Interviewer: The target is a bacterial RNA polymerase sigma factor of the sigma-70 family: MKIAQRHIETEKNEKQNRMETPSNGHNAPSDLQLWQEFKSGSENAFATIYNDNASRLYSYGIKLVHDQDLVKDTIQDLFVELWNTKQRLGEVKSIKSYLYKSIRRALISKASNKRNRLGFFYHLERFEETVPSQEIHLIEKQRFDEERKKLKKALGKLNPKQQEVIHLKFYSRLSYEEIAEVMSLDKKKTYNLVAYTLKLLRQYLSLSVLAFLL

The starting minibinder is: SKKELLKKFKKAARELIKLLGEIDPEAQAEASLLYESAEPDDDDFDDDEEFEALVETLLSIAIIFVFAAD

Here is the predicted structure of the unmutated complex.
């Protein structure tokens, strides 16, 4: 009974949040409302923010620093601090933008302190160039296995900044404005970076991507 | 021909968006918005830049699908 009721409440919040607007360049009215409820002390609003974002924040953090324990601890610290300081937080236009900017800054800082060498940035660039496509061992089951491998290989040819922007845009599903805030770029530079990166991917894959779809 | 390629791109986009609905409805909604914003008004466009933008939109939808399937 309690478990079923909690699932129903979580599903209602997620459904209501998604029904109002897609978050494409602007915050949905539900983001502002969800943030206000969270600031007022709503545990349900806080849980919704966590459940909507934690998995994708982890995936982003792992690509950025490649240290599971550091990423997990940093995400936990972020949400603990978020709860403890909620009354003092300002309004946000995008919850995603706030969380991703916060985690990016915290991970870069913590990884530098832990390693205390330029090797962090070199290590990060190597891993991002070699996009870790953990290829599924059951590849033969999937209709798109060969084309998926080609796309993942092409993603691996991108430089670290290009890999980051593609991850934020398409895995994390941030708007251009949100990405600009996370990466400290202006909106035009963010659009150009995404557009140029897609152009590179297309050069690697243009006919293969079309065959993949047909 | 350019017109025949457009037909194939539209068909491919709609198929991926449909498959996304079974995997990740949020990703489906985002891909649908990308497609609608890039869909040409009939077959009257003759601009290579508009065609290139459509192709990049289809690549974007394919990337969304690959990430959602992971």
């Amino acid at each position: 009974m309690k478990i079923a009721q909690r699932h129903i409440e979580t599903e209602k919040n997620e459904k209501q949040n998604r029904m109002e607007t897609p978050s494409n360049g602007h915050n949905a009215p539900s983001d502002l409302q969800l943030w206000q409820e969270f600031k007022s002390g709503s545990e349900n609003a806080f849980a919704t923010i966590y459940n909507d974002n934690a998995s994708r924040l982890y995936s982003y953090g792992i690509k950025l620093v490649h240290d599971q324990d550091l990423v997990k601890d940093t995400i936990q610290d972020l949400f603990v601090e978020l709860w403890n300081t909620k009354q003092r937080l300002g309004e946000v236009k995008s919850i995603k933008s706030y969380l991703y900017k916060s985690i990016r800054r915290a991970l870069i800082s913590k990884a530098s302190n832990k390693r205390n060498r330029l090797g962090f940035f070199y290590h990060l660039e190597r891993f991002e160039e070699t996009v870790p496509s953990q290829e599924i061992h059951l590849i033969e089951k999937q209709r798109f296995d060969e084309e998926r491998k080609k796309l993942k290989k092409a993603l691996g040819k991108l430089n670290p900044k290009q890999q980051e922007v593609i991850h934020l845009k398409f895995y994390s599903r941030l708007s251009y404005e949100e990405i600009a805030e996370v990466m400290s770029l202006d909106k035009k530079k963010t659009y150009n970076l995404v557009a140029y990166t897609l152009k590179l991917l297309r050069q690697y894959l243009s006919l293969s991507v079309l065959a993949f779809l047909l | 021909s350019k017109k025949e390629l457009l037909k194939k791109f539209k068909k491919a986009a709609r198929e991926l968006i449909k498959l996304l609905g079974e995997i990740d409805p949020e990703a489906q909604a985002e891909a649908s918005l990308l497609y609608e914003s890039a869909e040409p008004d009939d077959d009257d466009f003759d601009d290579d830049e508009e065609f290139e933008a459509l192709v990049e939109t289809l690549l974007s939808i394919a990337i969304i699908f690959v990430f959602a399937a992971d």

Designer: All the structures and effects on binding discussed here are computed, not measured in experiments.

Interviewer: Is the interaction with the target likely to be reinforced by the binder edit A12W?

Designer: No, it is likely left as is. Ala12, in the binder's first helix, rests against target Leu213. The much larger tryptophan meets target Phe144 and Phe212 instead, and the binder shifts, bringing its Glu15 against Phe144. Trading one hydrophobic contact for others seems to bring no net benefit, so the parent sequence stays.

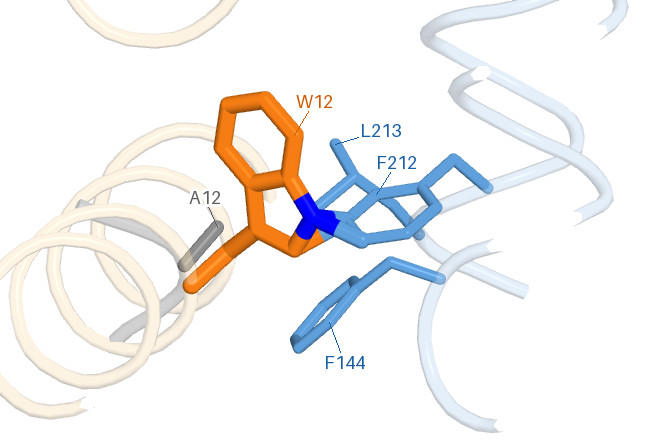
A12W near target Phe144, Phe212 and Leu213, with the old binder laid onto the new pose, the old side chain gray, the new one orange and target residues blue. Here and below, any dashes link polar atoms that lie close in one sampled model; some don't hold up in repeat predictions, and the text doesn't count them.

Interviewer: Should I worry about what F9W/F65R does to binding?

Designer: No, it is predicted to leave binding about the same. Neither ring at binder position 9 touches the target steadily. In the third helix, Arg65 lies against target Phe144 as Phe65 does. The pose moves, and binder Glu26 gains a salt bridge to target Arg56, but binder Ala12 and Leu19 lose their packing. Gains and losses may cancel, and neither edit is kept.

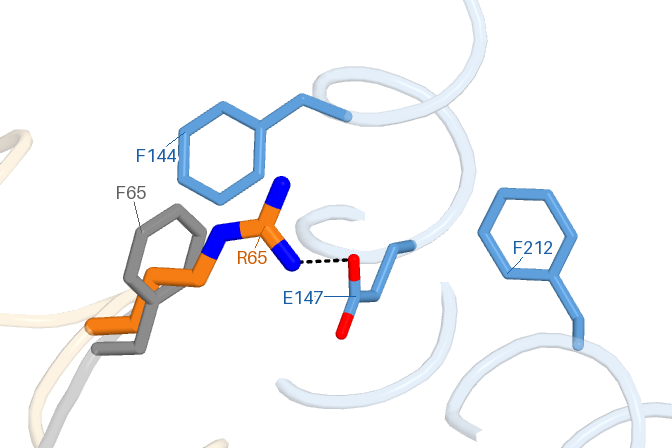
F65R with target Phe144, Glu147 and Phe212.

Interviewer: I'm curious whether F67L leaves the target bound more firmly than the parent sequence does.

Designer: Yes, more firmly, by prediction. Phe67, late in the binder's third helix, touches target Leu155, Ile166, Phe170 and Tyr171. Leucine keeps Phe170 and Tyr171, gives up the others and reaches target Tyr122. The pose shifts, and binder Glu26 pairs with target Arg56. A smaller hydrophobic side chain may settle more easily among these rings. This mutant becomes the parent sequence.

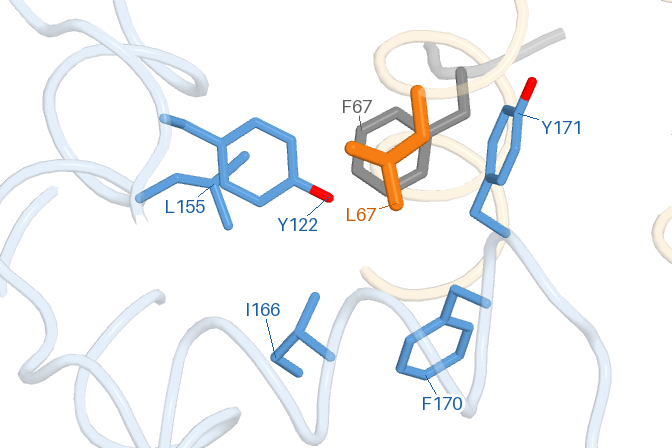
F67L with target Tyr122, Leu155, Ile166, Phe170 and Tyr171.

Interviewer: Describe the predicted binding consequence of E52S/S60L.

Designer: Decline. In the binder's third helix, Glu52 forms a salt bridge with target Arg202, and Ser60 sits against target Phe170. The mutant cannot be placed reliably on the target. Losing the charge or crowding the ring could be responsible, but I can't separate them. Both edits are dropped.

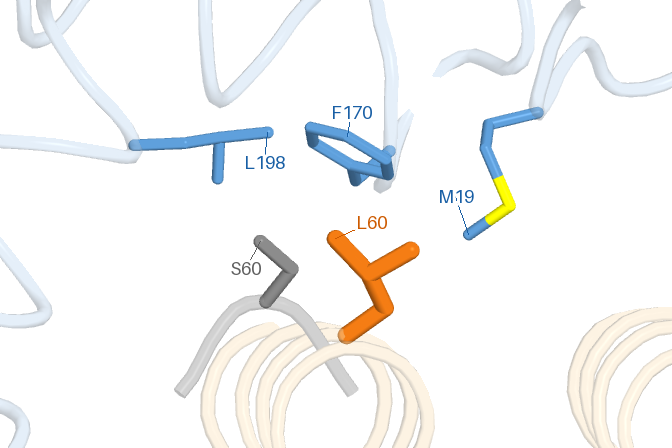
S60L with target Met19, Phe170 and Leu198.

Interviewer: Does F65W/L67V strengthen how the binder holds onto the target?

Designer: No, modelled binding gets weaker. Binder Trp65 adds target Phe144 to the Arg148 contact that Phe65 now makes. Binder Val67, however, keeps only target Tyr171, losing Tyr122 and Phe170, and binder Asp70 stops packing against target Lys152. Valine may be too short for the aromatic patch, though neither edit is isolated. The parent sequence stands.

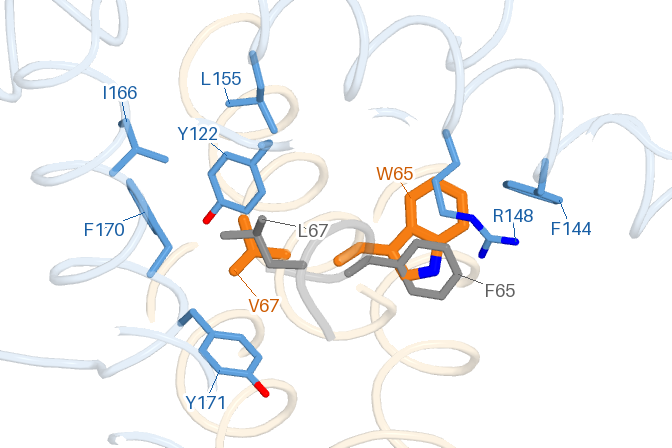
F65W/L67V with target Tyr122, Phe144, Arg148, Phe170 and Tyr171.

Interviewer: Is D70V likely to reinforce the interaction?

Designer: No, it is expected to undermine it. Asp70, the binder's terminal residue, lies against target Lys152 and forms a salt bridge with it. Valine cannot pair with that positive charge, which is a plausible cause, although the mutant has no trustworthy pose to inspect. Asp70 stays.

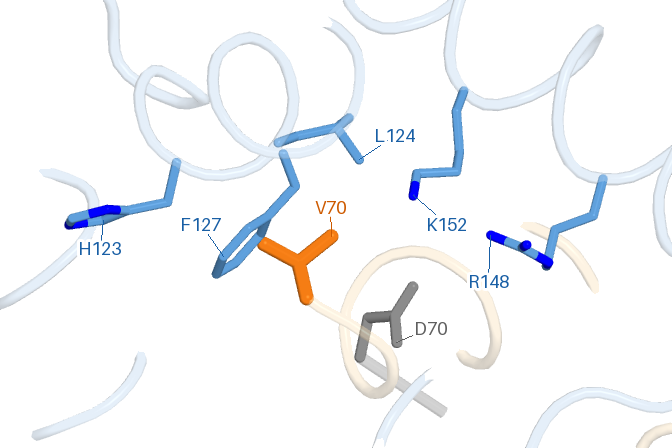
D70V with target His123, Leu124, Phe127, Arg148 and Lys152.

Interviewer: Should I worry about what E52N/A68P does to binding?

Designer: Yes, binding is predicted to worsen greatly. Asparagine removes the charge that binder Glu52 offers target Arg202. Binder Ala68 only grazes target Tyr171, but proline there could distort the end of the third helix. The mutant's placement is uncertain, and either edit could be responsible. Neither is kept.

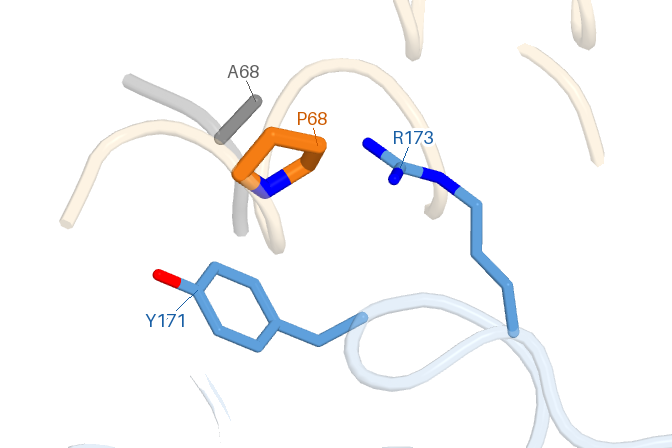
A68P laid onto the earlier design's pose, with target Tyr171 and Arg173.

Interviewer: I'd like your view on whether A62L leaves the target bound more firmly.

Designer: Yes, more firmly in the model. Ala62, in the binder's third helix, hardly reaches target Leu151, whereas leucine packs against it. The longer hydrophobic side chain probably fills spare room, outweighing the lost packing between binder Asp70 and target Lys152. The edit joins the parent sequence.

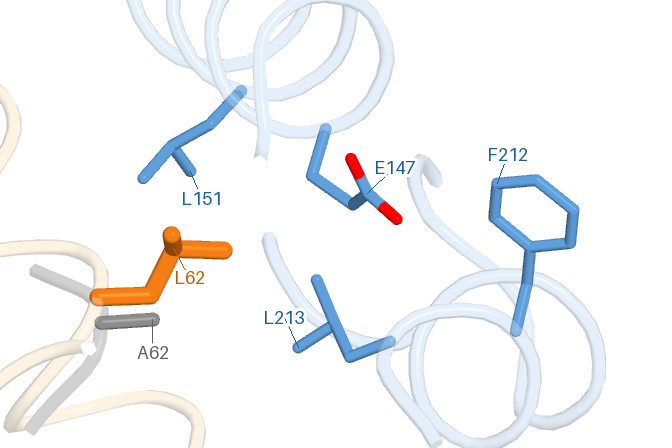
A62L with target Glu147, Leu151, Phe212 and Leu213.

Interviewer: What is the predicted effect of L5M on binding?

Designer: None. Leu5, in the binder's first helix, just brushes target Leu214, and methionine finds no lasting contact. There seems to be little to lose at this edge, and Leu5 stays.

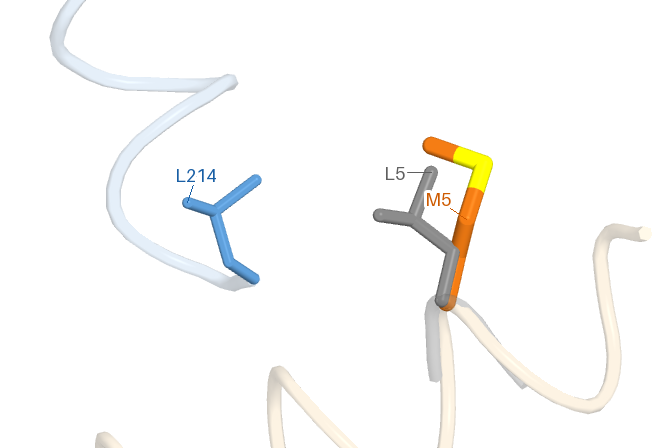
L5M with target Leu214.

Interviewer: Does A27L strengthen the binder's hold?

Designer: Yes, it strengthens predicted binding. Ala27, in the binder's second helix, scarcely meets target Arg173. Leucine nestles against target Arg56, Tyr171 and Arg173. Arginine has a hydrocarbon stem beneath its charged tip, so those stems and the tyrosine ring plausibly make a good seat for leucine. This mutant is the new parent sequence.

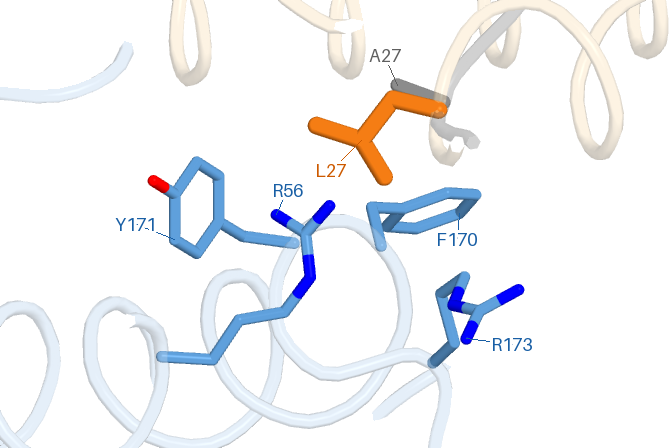
A27L with target Arg56, Phe170, Tyr171 and Arg173.

Interviewer: Is the interaction likely to be reinforced by L27E/L59Y?

Designer: No, it is predicted to be severely undermined. Binder Glu27 forms a salt bridge with target Arg56 but gives up leucine's packing. In the third helix, Leu59 touches target Arg202, whereas Tyr59 meets target Phe170, Leu198 and Leu205. The pose shifts, and binder Glu30 pairs with Arg56 while binder Asp24 and Glu26 lose their bridges to it. The new charge pairs may merely replace old ones, though the tyrosine could also be at fault. Both edits are discarded.

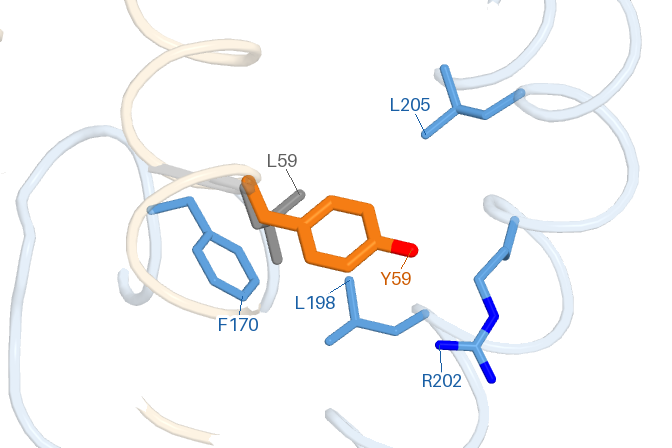
L59Y with target Phe170, Leu198, Arg202 and Leu205, the old binder laid onto the new pose.

Interviewer: Is L27S any cause for concern?

Designer: Yes, binding is expected to worsen. Binder Ser27 only skims target Arg56 and loses leucine's contacts with Tyr171 and Arg173. Binder Leu67 picks up target Phe170, apparently without making up the difference. A small polar side chain seems unable to fill this spot, so Leu27 stays.

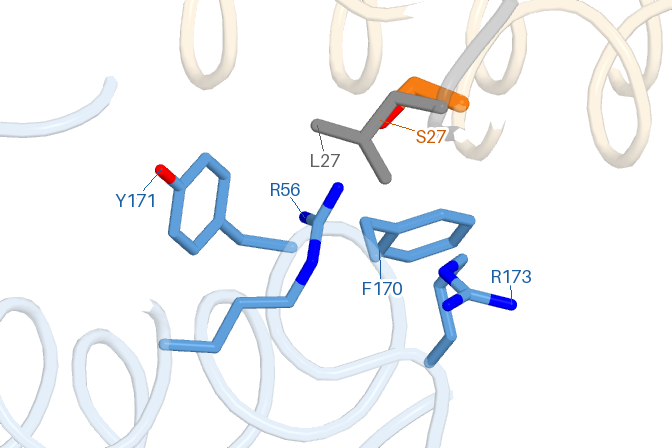
L27S with target Arg56, Phe170, Tyr171 and Arg173.

Interviewer: I'm curious whether L62F/I64V holds the target more firmly than the parent sequence.

Designer: No, far less firmly, by prediction. Binder Phe62 keeps target Glu147 and Leu151 and adds Arg148, while binder Val64 touches target Phe170 as isoleucine does. But the pose moves, and binder Ile63 loses target Leu201. The bulky ring might displace the helix, or valine might support it less well. The contacts don't fully explain so large a drop, and neither edit is kept.

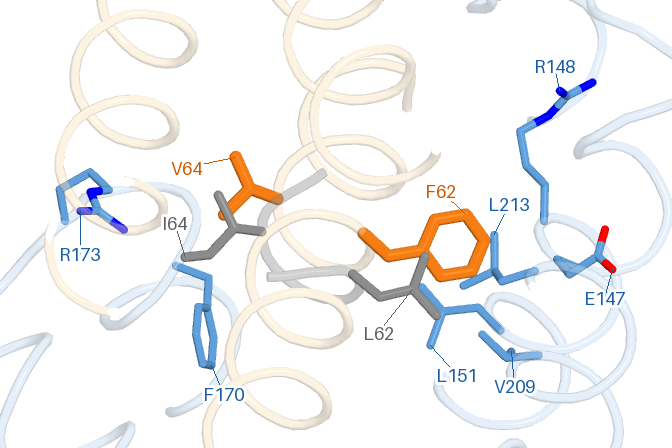
L62F/I64V with target Glu147, Arg148, Leu151 and Phe170.

Interviewer: Give me the predicted binding consequence of I63V.

Designer: Decline, and a large one. Ile63, in the binder's third helix, sits among target Leu151, Phe170 and Leu201. Valine, one carbon shorter, misses Leu201, and the binder shifts, its Leu5 and Lys8 meeting target Leu213. In this parent sequence, isoleucine's reach may help hold the pose. It stays.

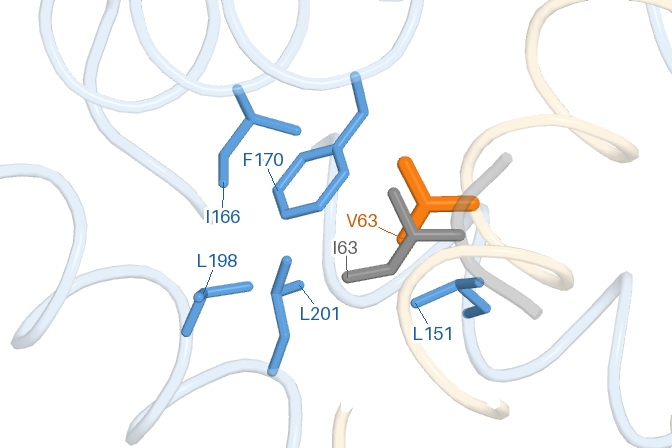
I63V with target Leu151, Ile166, Phe170, Leu198 and Leu201.

Interviewer: Does E22D strengthen the hold on the target?

Designer: No, computed binding stays roughly where it is. Position 22, in the binder's first helix, makes no persistent target contact with either side chain, and the negative charge is preserved. The parent sequence is unchanged.

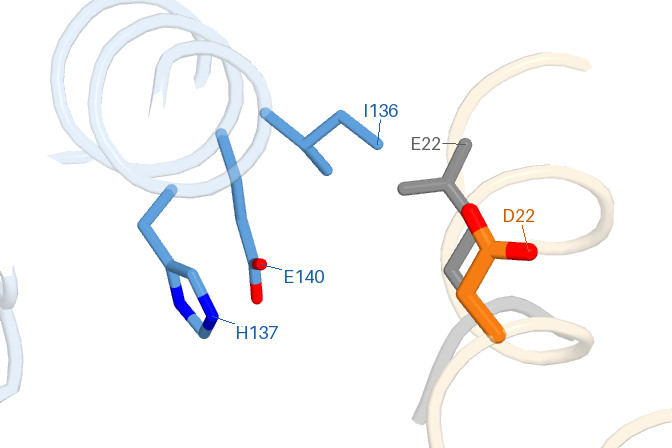
E22D with target Ile136, His137 and Glu140.

Interviewer: Is F9Y/E30Y likely to reinforce the interaction?

Designer: Yes, it is predicted to reinforce it. Binder Tyr9 rests on target Leu214, where Phe9 has no steady partner. In the second helix, Tyr30 keeps Glu30's contact with target Arg173, adds target Phe170 and hydrogen-bonds to the backbone of target Lys169. Tyrosine seems suited to this, offering both a ring and a hydroxyl. Binder Leu58 also gains target Leu214, and binder Leu67 gains Phe170. Neither edit can take sole credit, and both enter the parent sequence.

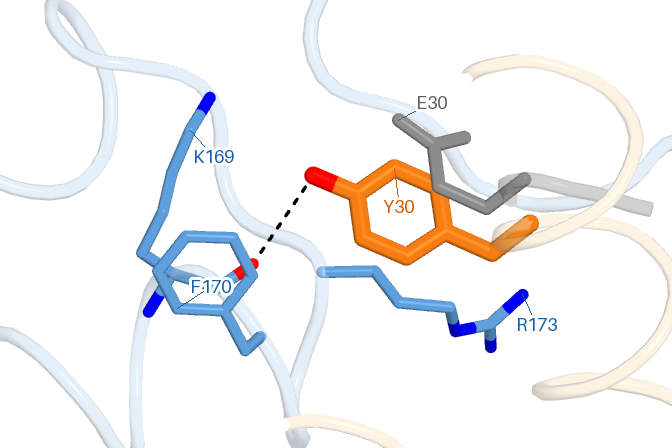
E30Y with target Lys169, Phe170 and Arg173.

Interviewer: Should I worry about I63V in this parent sequence?

Designer: No, here it is predicted to leave binding about the same. Binder Val63 again keeps target Leu151 and Phe170 and loses Leu201, but now the pose holds, and binder Glu15 gains packing against target Arg143. Perhaps the contacts that come with the tyrosines steady the binder enough to tolerate the shorter side chain. With no gain, Ile63 stays.

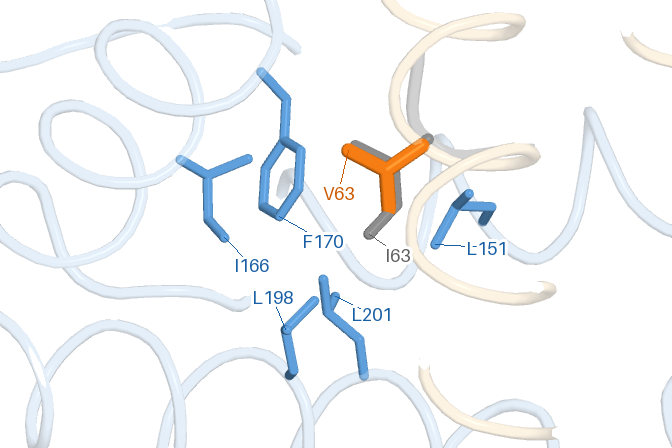
I63V with target Leu151, Ile166, Phe170, Leu198 and Leu201.

Interviewer: Which design comes out best overall?

Designer: The one carrying F9Y/A27L/E30Y/A62L/F67L. It is predicted to bind far better than the start, with a confidently modelled interface. Its sequence is: SKKELLKKYKKAARELIKLLGEIDPELQAYASLLYESAEPDDDDFDDDEEFEALVETLLSILIIFVLAAD

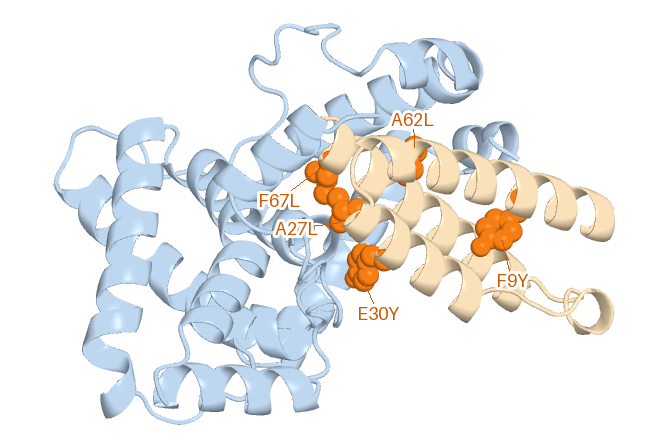
The final complex, with the target pale blue, the binder pale orange and side chains that differ from the start as orange spheres.

Interviewer: What does this target want from a binder?

Designer: The predictions favor medium-sized hydrophobic side chains along the binder's third helix: Leu62 against target Leu151, Ile63 reaching target Leu201, and Leu67 among target Tyr122, Phe170 and Tyr171. In the second helix, they favor Leu27 over alanine or serine against target Arg56, Tyr171 and Arg173. Binder Tyr9 and Tyr30 are favored as a pair, meeting target Leu214 and the Lys169 backbone respectively.

Around that core, the modelled binder offers acidic side chains to the target's basic ones: Glu15 to Arg143, Asp24 and Glu26 to Arg56, Glu26 also to Arg173, Glu52 to Arg202, and Asp70, in the final pose, to Lys63.

The predictions argue against valine at binder position 70, and shortening Ile63 is tolerated only with the tyrosines present. With less certainty, because those edits come in pairs, they disfavor neutralizing Glu52, charging position 27, adding rings at 59 or 62, enlarging Ser60, shortening Ile64 or Leu67, and putting proline in the third helix.